Researcher: The target is the antitoxin HicB from Rothia dentocariosa. Its site spans a helix, neighbouring strands and their loops, and the binder is a nanobody.

Target: MSIPREELYTYRVEWSEEDQEFVGTVAEFPSLSCLADSSLDALSGIQQVVLQAIGILGEEGKPVPEPYRLRQEPPTHSQDRFFGW

Starting nanobody: QVQLVESGGGLVQAGDSLRLSCAASGRTSSIRAMGWFRQALGKEREFVAVIRWSDGSTYYTDSVKGRFTISRDNAKNTVYLQMNSLKPEDTAVYYCARSNYNIGPFFSYAEFYNYWGQGTQVTVSS

In silico complex, binder last:
């Protein structure tokens, strides 16, 4: 199975008032994050975490989340939607 | 600049207790997890225990549940591993590990830990 490039995932960097640091997150892996004292370091850190995570999932033969930007938008009111719930 | 300083290993008899300590220094505001791995002779390094920094949640490998307790002192940026009812199969070099990432379900994978201690030998004789 082909492992997606980690750059294709959906990253966000935000300031956290609670942690007083920048937080890098990734939409496809909601339990992962990286805190840093600069937004650049937070982004770099979360990308490294994702790279390691997809490597491990690939080695174990576990599903690797597909980046949202590569997914087709599903039909909003077709029979497929009826069965997808 | 990040350092992990371990102490507390030694030679004990089966049934005895030991307490390991690991003090972290350097960029301590970014600690997100600290824990312990161990490596027995001829085996791969294996996960033992971790404490999540955000909420103090703890996780253990099955073979140590009920016998080992991980705890922390936030003021000292120090974690402890209280090892009770020690068995010969607990014999290993114990490594303190630290992660600056929230790593979700990957807490048992050594690849997600940025910093490691020097290791301390624990030997349990029967």

Modeller: All structures and binding outcomes here are computed predictions, not experimental measurements. Numbering is sequential along each chain, with no antibody scheme. The baseline is the best design so far.

Researcher: What does Y101K do in the binder's CDR3 loop?

Modeller: Predicted affinity is about unchanged, so the starting design remains the baseline. Lysine lies against the target's Cys34 and Val49 as tyrosine does, perhaps using its long carbon chain in place of the ring.

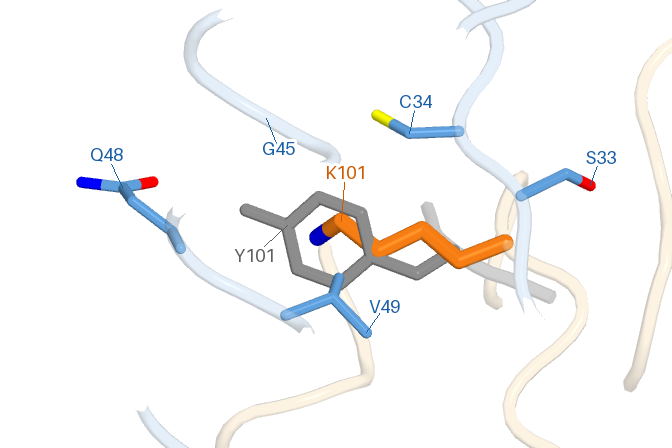
Y101K beside target Cys34 and Val49, with the old side chain gray, the new one orange and target residues blue. The close-ups each come from a single predicted structure, whose polar contacts are dashed; the text counts only contacts that most of the models share.

Researcher: And F112Y, also in CDR3?

Modeller: It is predicted to bind worse and is dropped. Binder Phe112 rests on Val49, Gln52, Ala53 and Ile56 of the target helix, while the variant has no reliable placement. That largely nonpolar patch may accommodate an added hydroxyl poorly.

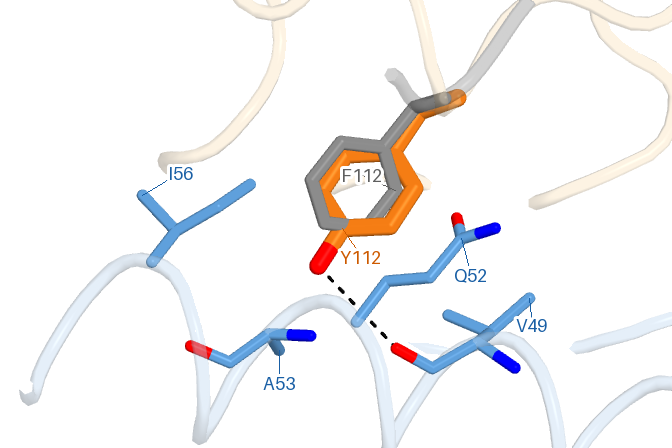
F112Y with target Val49, Gln52, Ala53 and Ile56.

Researcher: What about R32V in CDR1, with F107Y and E111T in CDR3?

Modeller: Predicted affinity increases, making this the baseline. Val32 gives up arginine's salt bridge to target Glu21 but still touches Leu35. Thr111 hydrogen-bonds to target Gln52, which glutamate only grazed, and position 107 has no steady contact either way. Binder Ser30 gains a hydrogen bond to Glu21, and binder Asn100 pairs backbones with Leu35. No single substitution can be credited.

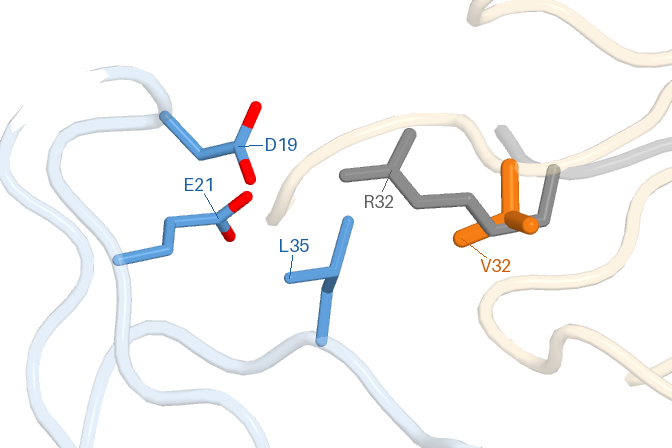
R32V with target Asp19, Glu21 and Leu35.

Researcher: How does G104P in CDR3 fare?

Modeller: It scores above the baseline and is carried forward. Glycine brushes target Ser31 and Leu32, proline only Ser31. Binder Ile103 now settles against Leu32, while binder Asn102 loses its packing with target Ser33. Proline restricts the backbone and may hold the loop in a useful shape.

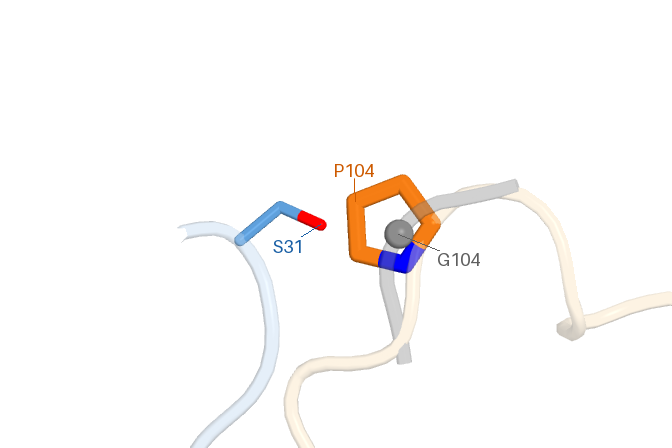
G104P beside target Ser31.

Researcher: Suppose Y101K, P104G and T111P come together?

Modeller: Predicted affinity decreases sharply, and the baseline stays. No dependable pose shows what becomes of the contacts with target Cys34, Gly45, Val49 and Gln52. Removing one proline and adding another may reshape CDR3.

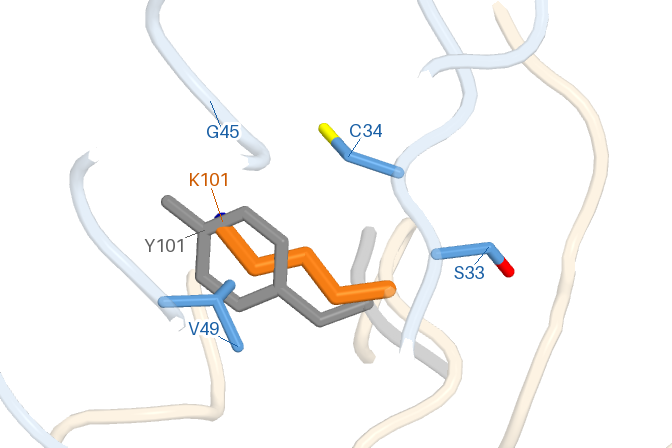
Y101K with target Ser33, Cys34, Gly45 and Val49.

Researcher: And Y101K, P104G and T111P with A33P in CDR1?

Modeller: This scores far below the baseline and is discarded. Lys101 still meets target Cys34 and Val49, and Gly104 gains a backbone bond to target Ser31, but Pro111 only skims Gln52. Binder position 33 still has no steady contact. Binder Ser30, Val32 and Ile103 lose contacts, apparently outweighing new packing by its Ile31 and Asn102.

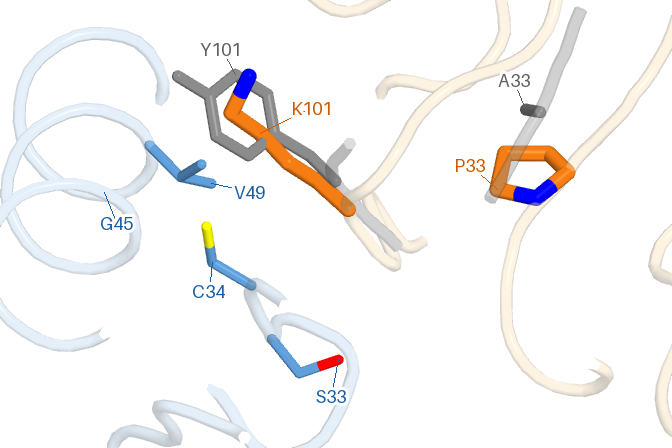
Y101K and A33P, with target Cys34, Gly45 and Val49.

Researcher: What happens with V32M, N100D, Y101W and F106L?

Modeller: The calculation strongly disfavors them and cannot place the binder confidently. In the baseline, which stands, Phe106 covers target Leu32, Ala53, Ile56 and Leu57. Leucine may fill that hydrophobic surface less well, though any of these substitutions could contribute.

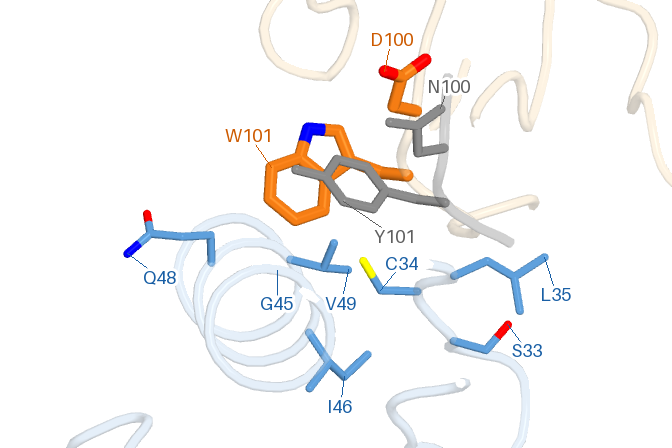
Y101W and N100D with target Cys34, Leu35 and Val49.

Researcher: What about N102G alone, in CDR3?

Modeller: It is predicted to bind much more weakly, so Asn102 stays. Glycine keeps the backbone pairing with target Ser33 and even adds a hydrogen bond to it, so the contacts do not explain the result. Asparagine may help maintain the loop's shape.

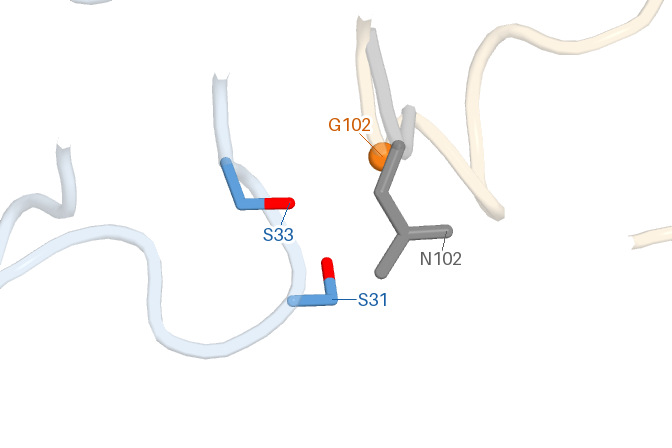
N102G beside target Ser31 and Ser33.

Researcher: And S29R in CDR1, with Y109M and F112V in CDR3?

Modeller: Predicted affinity falls steeply, with no trustworthy pose, and the baseline holds. Binder Ser29 only grazes the target, whereas Tyr109 leans on target Ile56 and hydrogen-bonds to Glu60. Losing that tyrosine along with the Phe112 ring plausibly leaves the helix poorly covered.

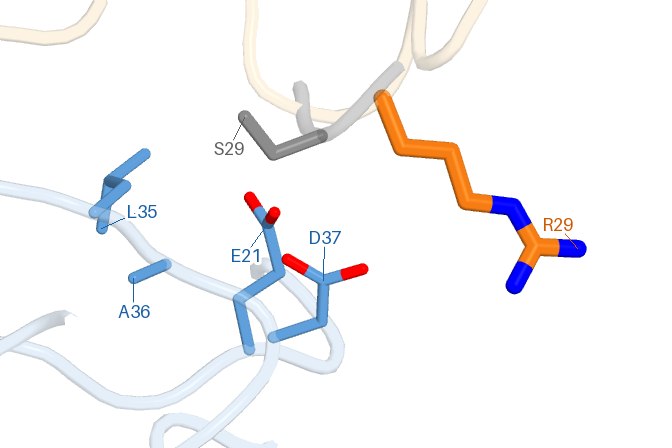
S29R, overlaid on the earlier design's pose, with target Glu21, Leu35 and Asp37.

Researcher: How do Y101M, P104W and F106I compare?

Modeller: They score far below the baseline and are not kept. The variant's placement is uncertain. It replaces the rings facing target Cys34 and Leu32 and puts a bulky residue near Ser31, but these effects cannot be separated.

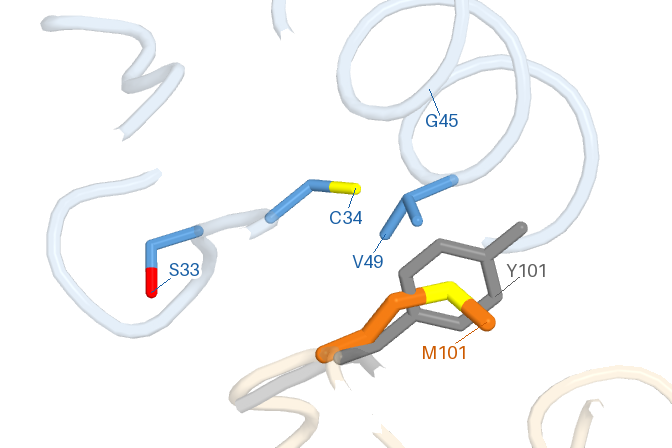
Y101M with target Cys34, Gly45 and Val49.

Researcher: What of N100I, F106Y, Y109N and T111L?

Modeller: That design is predicted to bind far worse, lacks a clear pose and is set aside. Possible costs include a hydroxyl on the nonpolar patch around target Leu57, and an asparagine too short to replace tyrosine at target Ile56 and Glu60.

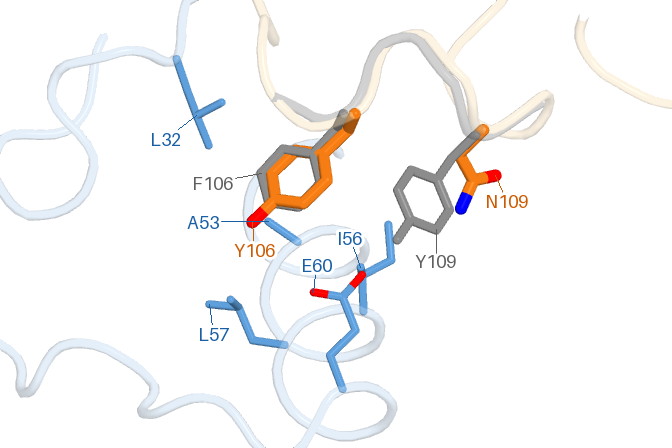
F106Y and Y109N with target Leu32, Ile56, Leu57 and Glu60.

Researcher: And S99T, near the start of CDR3?

Modeller: The calculation favors it, and it becomes the baseline. Neither serine nor threonine steadily contacts the target. However, binder Asn100 adds a hydrogen bond to the backbone of target Leu35, and Asn102 again packs against target Ser33. The branched threonine may act indirectly by steadying this stretch.

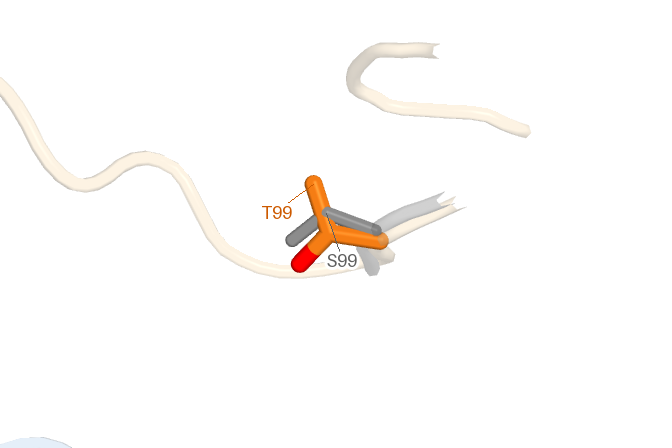
S99T, with no target residue near enough to draw.

Researcher: What do S29K, F106L and F112Q do?

Modeller: Predicted affinity decreases greatly, so the baseline is unchanged. No convincing complex emerges. Both phenylalanines lie on the target helix around Ala53 and Ile56, and smaller or polar replacements probably suit it less, although S29K may also matter.

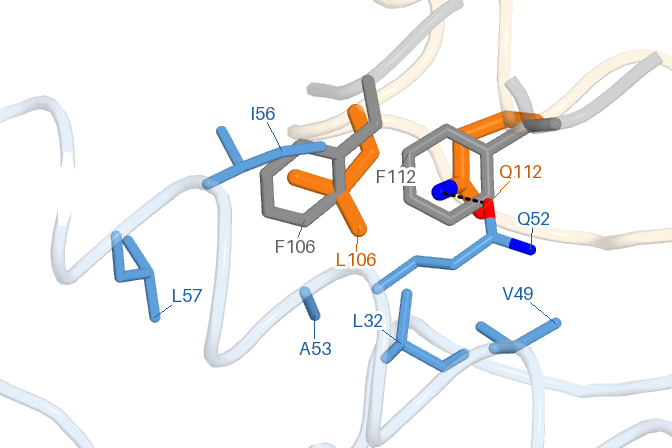
F106L and F112Q with target Leu32, Val49, Ala53 and Ile56.

Researcher: How about N100M, N102H and P104T?

Modeller: They are strongly disfavored by the calculation and left behind. Backbone pairing with target Leu35 and Ser33 survives, and Thr104 bonds to target Ser31. But methionine cannot reproduce Asn100's side-chain bond to Leu35, and binder Thr111 loses its packing on target Gln52, which may explain part of the drop.

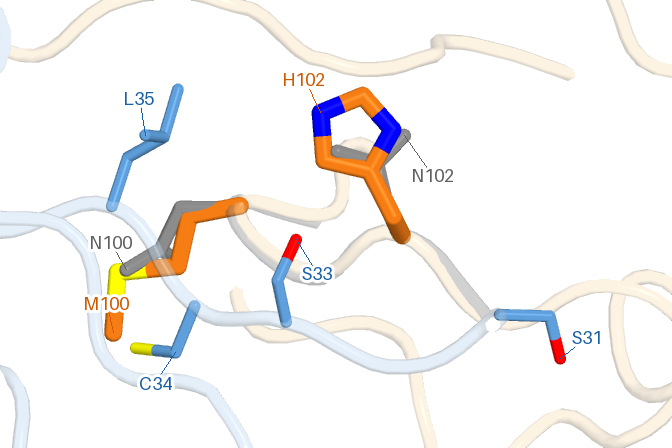
N102H and N100M with target Ser31, Ser33 and Leu35.

Researcher: And Y101F, N102I, P104G and Y109H?

Modeller: Much weaker binding is predicted, with no settled pose, and the baseline remains. Replacing Asn102 and Pro104 could disturb the loop beside target Ser33, while histidine may not reach target Glu60 as tyrosine does.

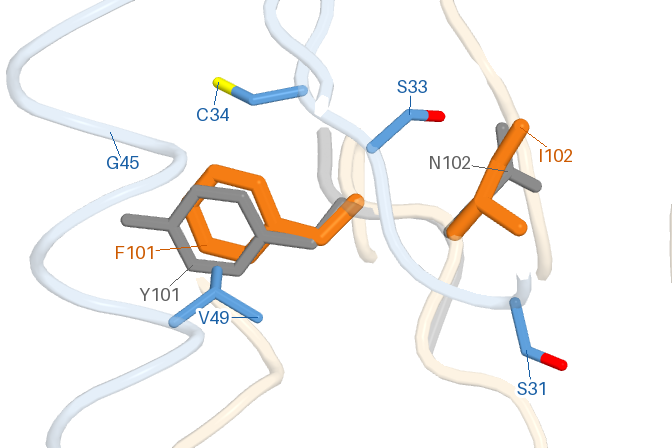
Y101F and N102I with target Ser33, Cys34 and Val49.

Researcher: What about S30D in CDR1, with Y101K, A110E and N114D in CDR3?

Modeller: This design is predicted to bind more tightly and becomes the baseline. Asp30 loses serine's hydrogen bonds to target Glu21, but binder Arg27 gains a salt bridge to Glu21 and contact with target Asp37, and binder Ser29 hydrogen-bonds to Glu21. Lys101 keeps target Cys34 and Val49 but not Gly45, and Asn102 loses its packing on Ser33. Positions 110 and 114 have no steady contact before or after. The rearranged CDR1 contacts may account for the gain, but no substitution can be singled out.

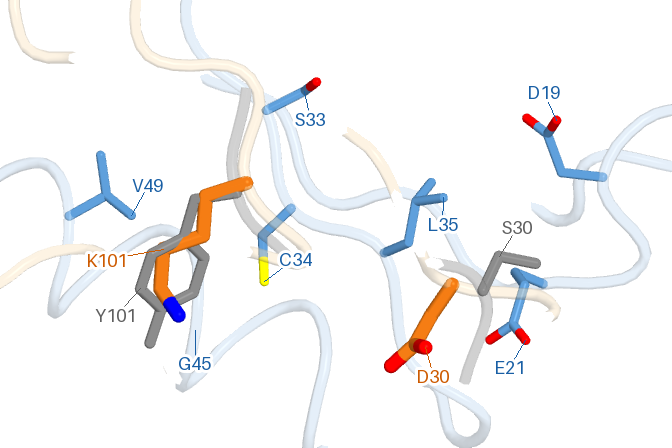
Y101K and S30D with target Glu21, Cys34, Leu35 and Val49.

Researcher: Which design is best overall?

Modeller: That last one, carrying S30D, R32V, S99T, Y101K, G104P, F107Y, A110E, E111T and N114D. It scores far above the start, and its interface is predicted with confidence.

Final nanobody: QVQLVESGGGLVQAGDSLRLSCAASGRTSDIVAMGWFRQALGKEREFVAVIRWSDGSTYYTDSVKGRFTISRDNAKNTVYLQMNSLKPEDTAVYYCARTNKNIPPFYSYETFYDYWGQGTQVTVSS

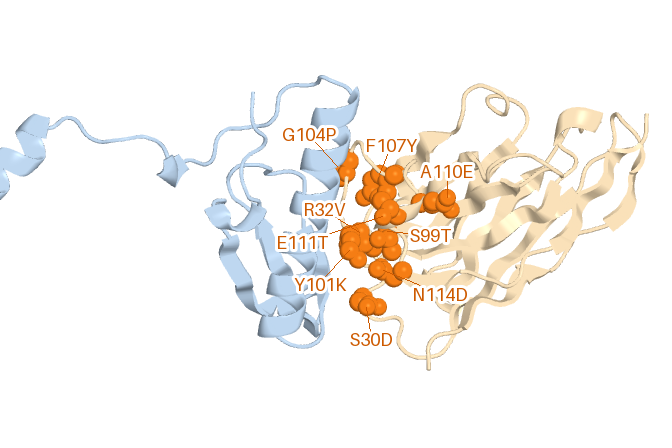
The final complex, with the target pale blue, the binder pale orange and side chains that differ from the start as orange spheres.

Researcher: So what does this target want from a binder?

Modeller: On the target helix, the predictions favor aromatic coverage: binder Phe106 and Phe112 over the nonpolar face and Tyr109 reaching Glu60, with the small polar Thr111 at Gln52. Along the target strand, they favor binder Asn100 and Asn102 pairing backbones with Leu35 and Ser33. Between these, either tyrosine or lysine serves at 101, and the neighbouring Ile103 adds hydrophobic packing. Binder Thr99 and Pro104 are each favored, probably for loop shape. In CDR1, Val32 covers target Leu35, while the basic Arg27 and polar Ser29 meet the acidic patch around target Glu21.

The predictions argue against tyrosine at binder position 112 and glycine at 102, each disfavored alone. They also discourage replacing Asn100, Pro104, Phe106 or Tyr109, or putting proline at 111, though those warnings rest mostly on combined substitutions.